# Mutating a minibinder against a bacterial DUF4160 domain-containing protein

The target is a bacterial DUF4160 domain-containing protein.

Target sequence: MPKIFEKDGFSFFFYMNEHEPVHVHVRKQGKLAKFEIVNGCAEPVFGKLSNADMAKAKELATENSELIVRKWFETFGLG

Starting binder sequence: SEKERKNREILRLERELIRNYRFLKRAEARGGRGVSPREMRNIDAYIDRLAADIERLVEELHALEEAERQ

All structures and binding outcomes here are computational estimates, and none has been measured.

## Step 1: E14V

In helix 1 of the binder, E14 hydrogen-bonds to target H25, forms a salt bridge with target K34 and lies against target K34 and F46. Against the running best, which for now is the starting design, E14V is predicted to leave a far poorer binder.

The mutant cannot be placed reliably on the target, so there are no new contacts to read. Valine is short and uncharged, and the likely problem is that it can replace neither the hydrogen bond nor the salt bridge. E14 stays.

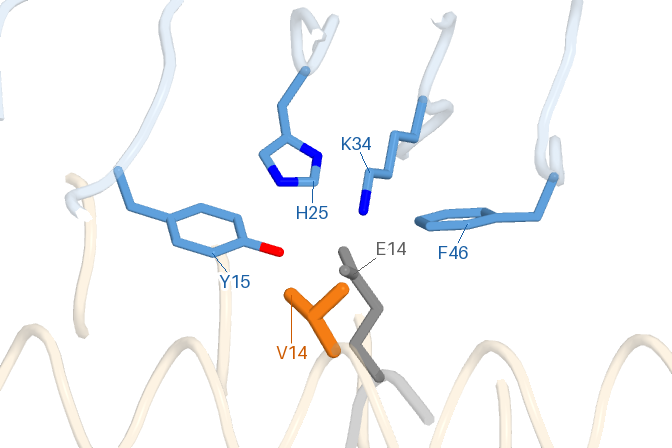
E14V near target Y15, H25, K34 and F46, with the old side chain in gray, the new one in orange and target residues in blue. Only one of the repeated predictions is pictured each time, with dashes for its possible hydrogen bonds; some don't hold up in repeat predictions, and the text doesn't count them.

## Step 2: V58M

Binder V58, in helix 2, rests against target M1 and Y15. In terms of predicted binding, V58M puts the binder about on par with the running best.

The longer methionine keeps those neighbors and also reaches target F13. Elsewhere, binder N7 loses its hold on target M16, and binder E59 loses its salt bridge with target R27. The gain and the losses may simply cancel, and valine is retained.

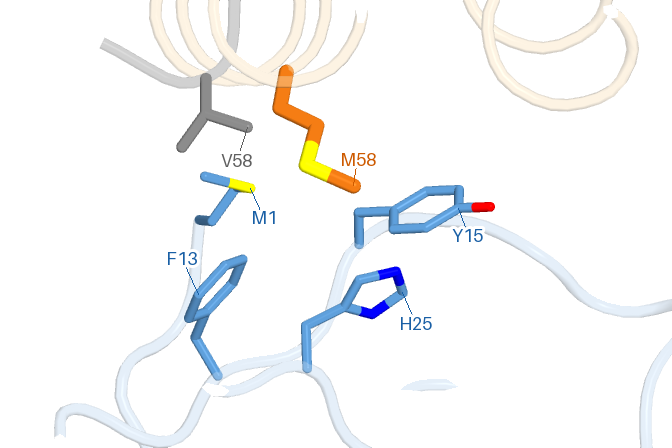
V58M with target M1, F13, Y15 and H25.

## Step 3: I10F and E14Y

This step puts two aromatic rings on helix 1, replacing binder I10, which touches target Y15, and binder E14, the partner of target H25 and K34. With I10F and E14Y, the binder is expected to bind the target far less avidly.

No trustworthy bound arrangement emerges. Losing the glutamate could be enough, given step 1, but the added bulk at position 10 may also matter, and the two effects cannot be separated here. Neither mutation is kept.

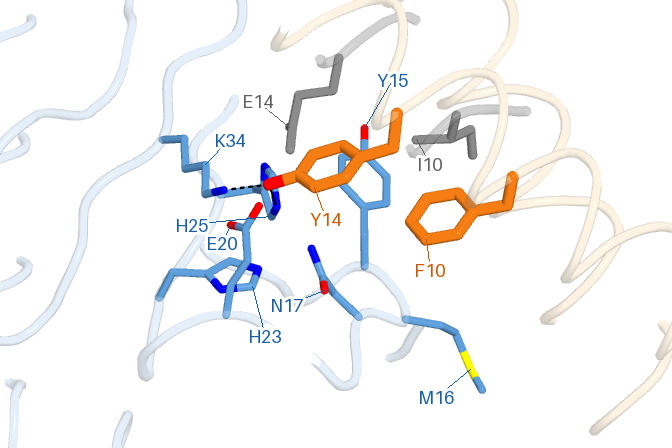
I10F and E14Y among target Y15, M16, N17, E20, H23, H25 and K34.

## Step 4: N7S

Binder N7, early in helix 1, leans on target M16 and hydrogen-bonds to its backbone. Following N7S, computed affinity is roughly maintained relative to the running best.

The shorter serine only grazes target M16 and E18, while binder I10 picks up contact with target M16. Binder E59 loses its salt bridge to target R27, and binder E65 its packing against target M1. The new I10 contact may compensate in part, though the contacts do not fully explain the tolerance. N7 remains.

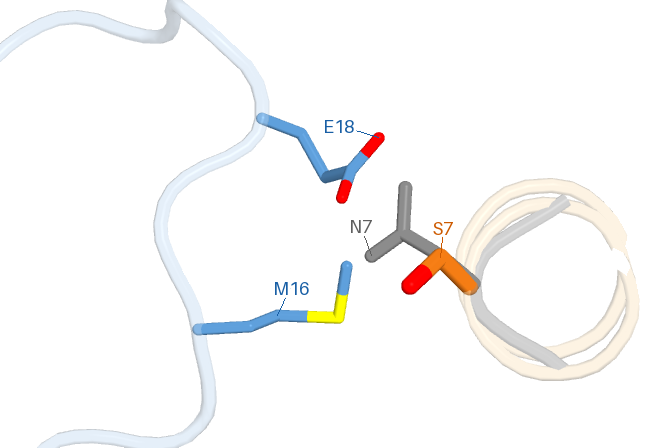
N7S beside target M16 and E18, with the old binder laid onto the new pose.

## Step 5: Q70N

Q70 is the binder's last residue and sits in a loop with no lasting contact with the target. Under Q70N, modelled binding is essentially preserved.

Asparagine finds no steady partner either. Shortening an amide side chain outside the interface presumably changes little that the target can sense, and the mutation is not carried forward.

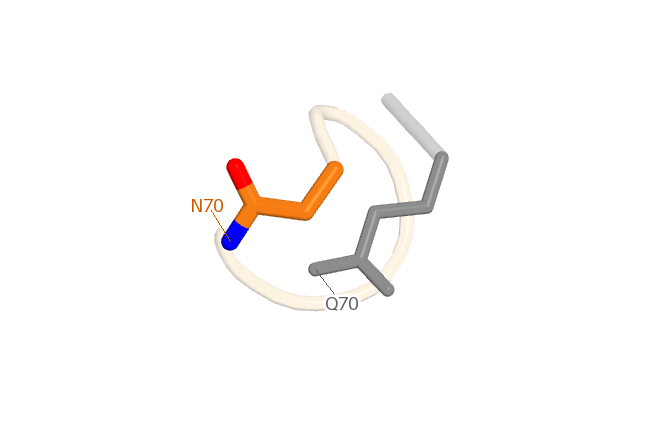
Q70N, with no target residue close enough to be drawn.

## Step 6: E55W

Binder E55, in helix 2, only brushes target G30 and L32. The prediction for E55W is that the binder binds the target much as before.

Tryptophan settles against target F13 and R27, and binder E14 gains a hydrogen bond to target Y15, but the salt bridge between binder E59 and target R27 disappears. There seems to be room for a large side chain here, although its packing may be offset by the lost charge pair. The starting design remains the running best.

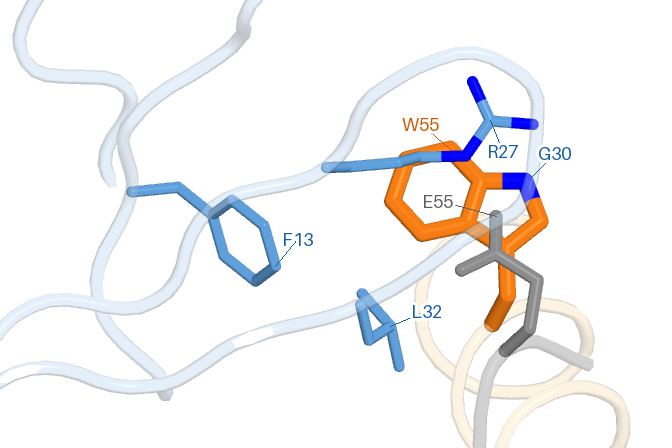
E55W with target F13, R27, G30 and L32.

## Step 7: L61V

Toward the end of helix 2, binder L61 sits against target M1. Compared with the running best, L61V is predicted to give a better binder.

Valine still touches target M1. Meanwhile, binder E14 gains a hydrogen bond to target Y15, and binder V58 loses contact with that ring. A smaller side chain may let the helices seat a little differently, though the same hydrogen bond appeared in step 6 without a net benefit. L61V is carried forward.

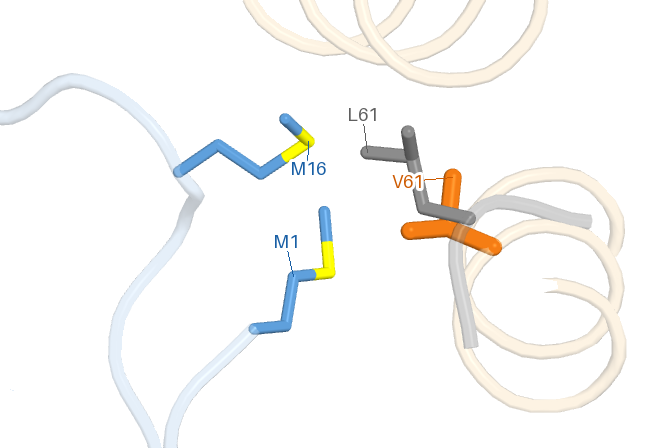
L61V near target M1 and M16.

## Step 8: I10M and I18V

Both mutations are in helix 1, where binder I10 touches target Y15 and binder I18 lies on the target strand bearing V45 and F46. For binding the target, the pair is computed to make the binder superior to the running best.

Binder M10 spans target M1 and Y15, V18 keeps the isoleucine's neighbors, and binder E14 now also packs against target H25. Methionine's flexible reach could help, as could reduced bulk against the strand, but neither mutation is tested alone. Both join the running best.

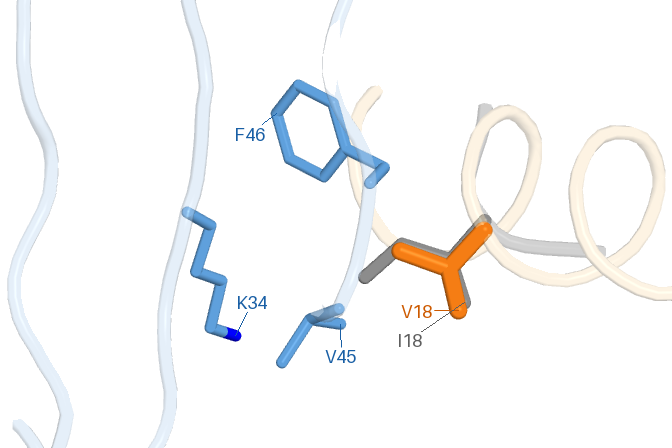
I18V beside target K34, V45 and F46.

## Step 9: Y21W and E59Y

Binder Y21, in helix 1, rests on target V45 and F46, while binder E59, in helix 2, pairs with target R27. With Y21W and E59Y, the binder is predicted to bind much less avidly.

Tryptophan keeps the packing and adds a hydrogen bond to the backbone of target G47, but binder Y59 has no stable contact. The missing salt bridge is an incomplete explanation, since it also vanished in steps 2, 4 and 6 at little net cost. The larger ring at 21 or the removal of the charge at 59 may contribute. Both mutations are dropped.

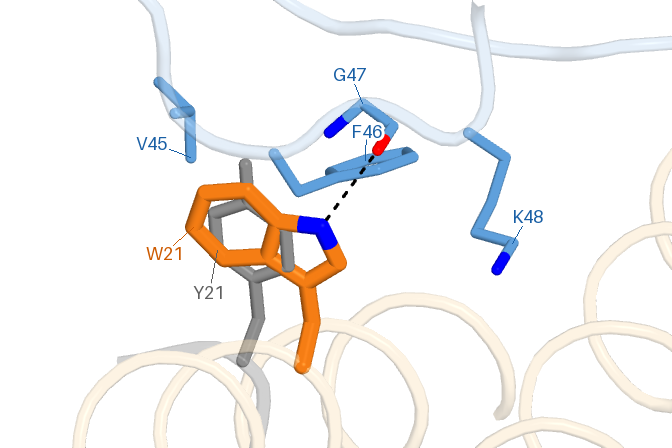
Y21W with target V45, F46, G47 and K48.

## Step 10: R22M

Binder R22, in helix 1, makes only glancing contact with target V45. Following R22M, predicted affinity decreases relative to the running best.

Methionine skims the same residue, so the contacts do not explain the result. A charged side chain may just suit this edge of the interface better than a hydrophobic one. R22 is retained.

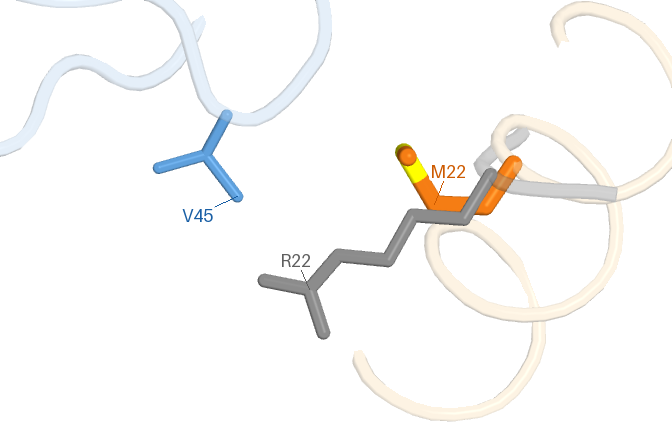
R22M next to target V45.

## Step 11: E14V

In the running best, binder E14 hydrogen-bonds to target Y15 and H25, packs against both and against target F46, and forms a salt bridge with target K34. Under E14V, modelled binding is severely impaired.

As in step 1, no dependable complex is predicted. The mutations adopted since then apparently cannot make up for losing a carboxylate that ties several polar target side chains together. The glutamate stays.

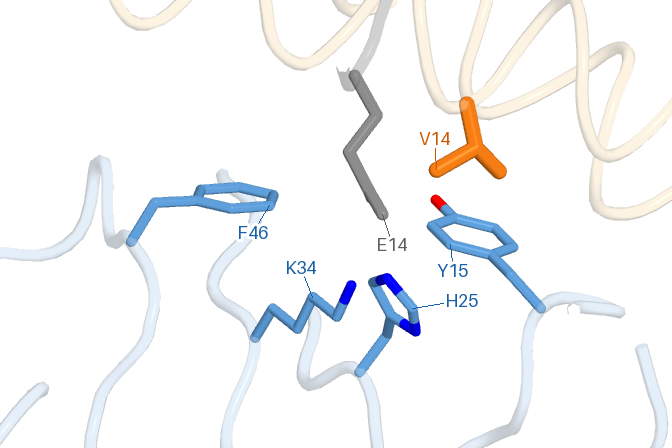
E14V with target Y15, H25, K34 and F46.

## Step 12: K3V and L11F

In helix 1, binder K3 lightly touches target M16, and binder L11 lies against target Y15. Together, K3V and L11F are expected to make the binder bind far worse.

Binder V3 has no steady partner, F11 contacts target Y15 and N17, and binder N7 loses its hydrogen bond to the target M16 backbone. The larger ring may nudge the helix off this target loop, or valine, a poor helix former, may unsettle the start of the helix. The blame cannot be divided, and neither mutation is kept.

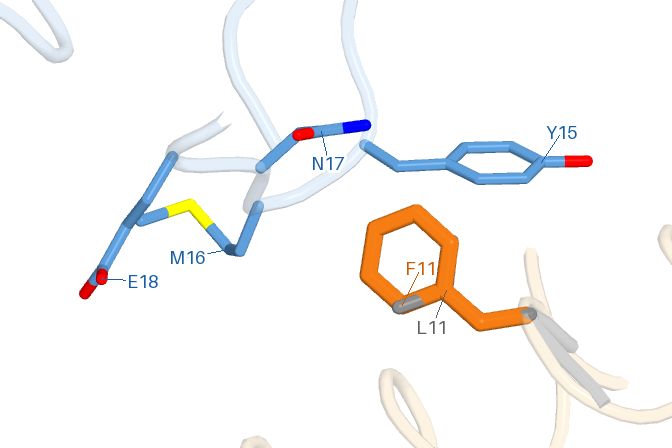
L11F beside target Y15, M16, N17 and E18.

## Step 13: Y21F

This mutation removes the hydroxyl from binder Y21, which lies against target V45 and F46. Against the running best, Y21F is predicted to leave binding about unchanged.

Phenylalanine touches the same residues, which suggests that the ring does the work and the hydroxyl is dispensable. The running best keeps its tyrosine.

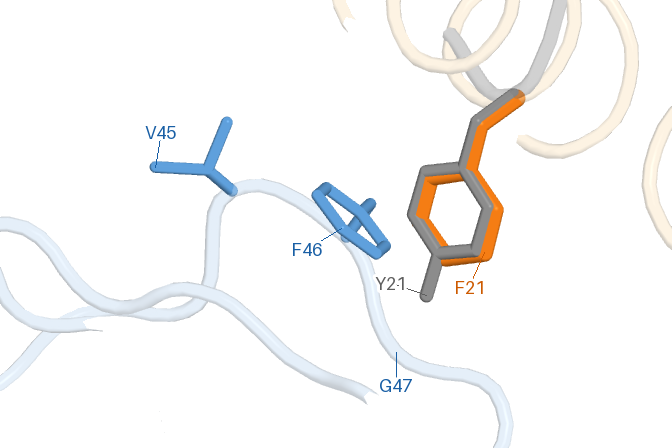
Y21F with target V45, F46 and G47.

## Step 14: E59D

Binder E59 forms a salt bridge with target R27, and E59D shortens it by one methylene while keeping the charge. In predicted binding, the mutant is superior to the running best.

Aspartate preserves the salt bridge. Nearby, binder E55 gives up the bridge it had by now formed with target R27, and instead touches target K31 and hydrogen-bonds to the backbone of target L32. The shorter acid may hold the arginine in a way that lets this part of helix 2 fit the target strand better. E59D is carried forward.

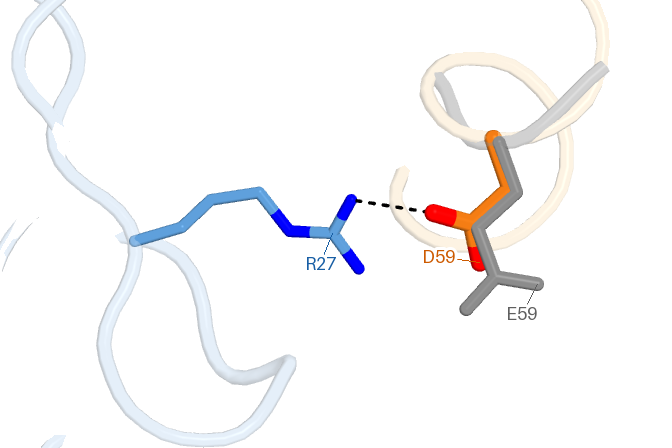
E59D next to target R27.

## Step 15: N7I

Binder N7 both touches target M16 and hydrogen-bonds to its backbone. With N7I, the binder is expected to bind the target less avidly.

Isoleucine keeps the packing, but its side chain cannot hydrogen-bond. Serine also lost that bond in step 4 and was tolerated, so the likelier trouble is a bulky, branched, nonpolar group beside the polar backbone of the target loop. N7 stays.

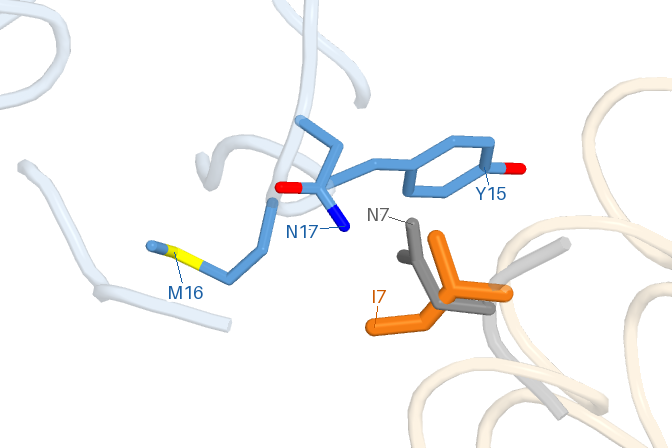
N7I near target Y15, M16 and N17.

## Step 16: E55L

Binder E55 now lies along target G30, K31 and L32, with a hydrogen bond to the backbone of the last. Following E55L, computed affinity increases over the running best.

Leucine gives up that bond but keeps those neighbors and adds target R27. Binder I54 reaches target Y15, and binder H62 gains contact with target K3 and a hydrogen bond to the target M1 backbone. Binder V18 and V58 lose touch with target V45 and R27, respectively.

Leucine plausibly suits a patch made of target L32 and the aliphatic stems of arginine and lysine. Tryptophan brought no gain here in an earlier background, so shape may matter as well as hydrophobicity. E55L joins the running best.

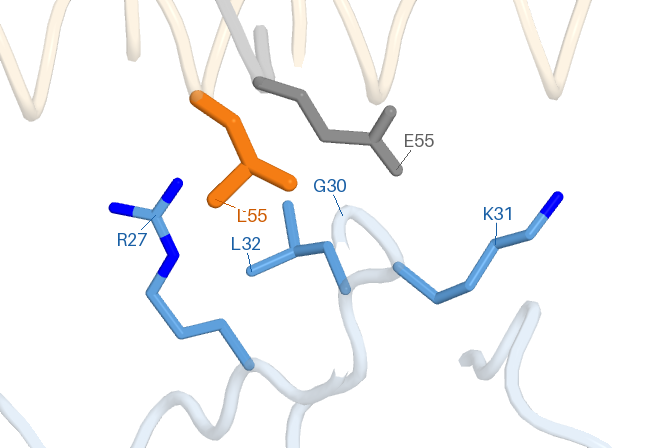
E55L with target R27, G30, K31 and L32.

## Step 17: D48E

Binder D48, in helix 2, forms a salt bridge with target K48. Under D48E, predicted binding is more or less preserved.

The longer glutamate pairs with target K31 instead, while still touching target K48. Trading one lysine for another probably comes out about even, and aspartate is retained.

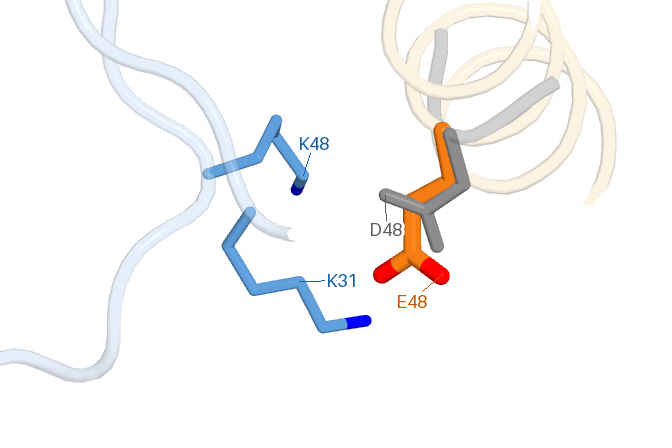
D48E with target K31 and K48.

## Step 18: L17F

Binder L17, in helix 1, rests on the ring of target F46. The prediction is that L17F makes the binder bind worse.

Phenylalanine touches target F46 and K48, and binder H62 gains packing against target M1, so no lost contact accounts for the decline. The rigid ring may crowd a spot where binder V18 and Y21 already gather around target F46. Leucine stays.

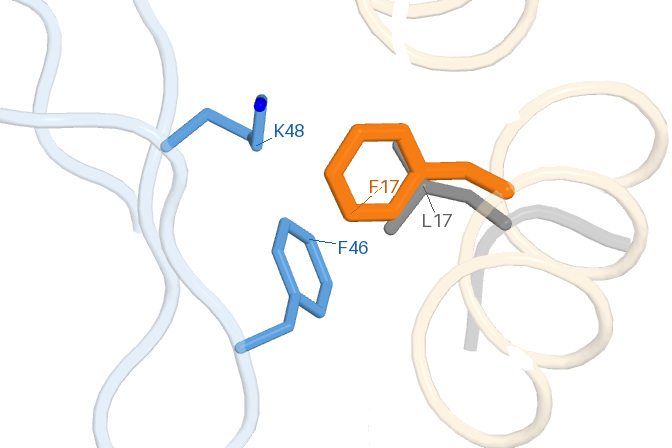
L17F beside target F46 and K48.

## Step 19: N7S

In the running best, binder N7 still lies against target M16 and bonds to its backbone. N7S is predicted to leave an essentially unchanged binder.

Serine packs against target M16 without the hydrogen bond, and binder H62 gains packing against target M1. Together with steps 4 and 15, this suggests that being small and polar matters more here than making that particular bond. The mutation is not adopted.

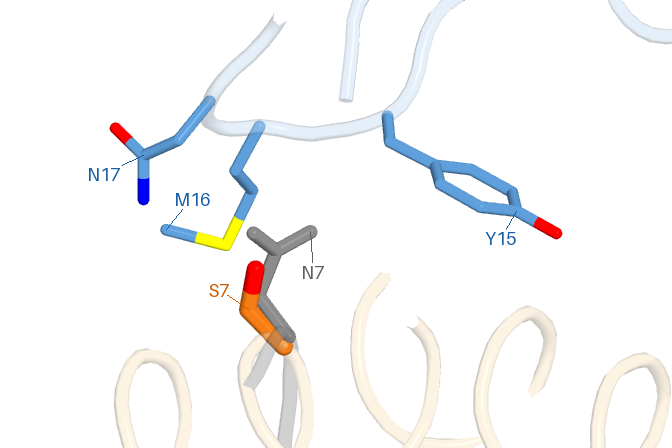
N7S near target Y15, M16 and N17.

## The resulting design and what the target wants

The best design overall is the one from step 16, carrying I10M, I18V, E55L, E59D and L61V. It is predicted to bind far better than the start, and its interface is modelled with confidence.

Final binder sequence: SEKERKNREMLRLERELVRNYRFLKRAEARGGRGVSPREMRNIDAYIDRLAADILRLVDEVHALEEAERQ

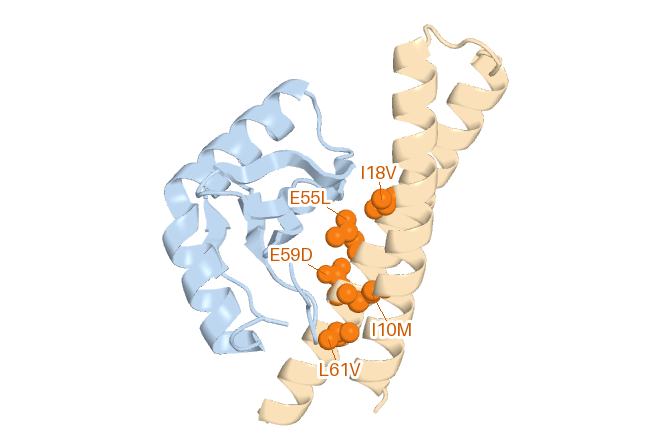
The whole final complex, with the target in pale blue, the binder in pale orange and the side chains that differ from the start as orange spheres.

Above all, the predictions favor a glutamate at binder position 14, where it hydrogen-bonds to target Y15 and H25 and pairs with target K34. Every variant lacking it loses a reliable bound structure.

Around that anchor, they favor hydrophobic side chains of moderate size. Binder L17, V18 and Y21 cover target F46, with phenylalanine serving about equally at 21. Binder M10, L11 and I54 meet target Y15, and binder M10, V58 and V61 gather around target M1, whose backbone bonds to binder H62 and E65. Leucine at binder position 55 suits the patch formed by target R27, G30, K31 and L32. The support for binder M10 and V18 applies only to the pair.

At the edges, the favored side chains are acids facing the target's basic residues: binder D59 for target R27, and binder D44 and D48 for target K48, with glutamate tolerated at binder position 48. Binder position 7 does best with a small polar residue, either asparagine or serine.

The predictions argue against valine or tyrosine at binder position 14, isoleucine at 7, phenylalanine at 17 and methionine at 22, although the tyrosine is tested only alongside I10F. They also strongly disfavor K3V with L11F, and Y21W with E59Y. Larger aromatic rings often add contacts on this surface, yet no variant that introduces one is predicted to bind better.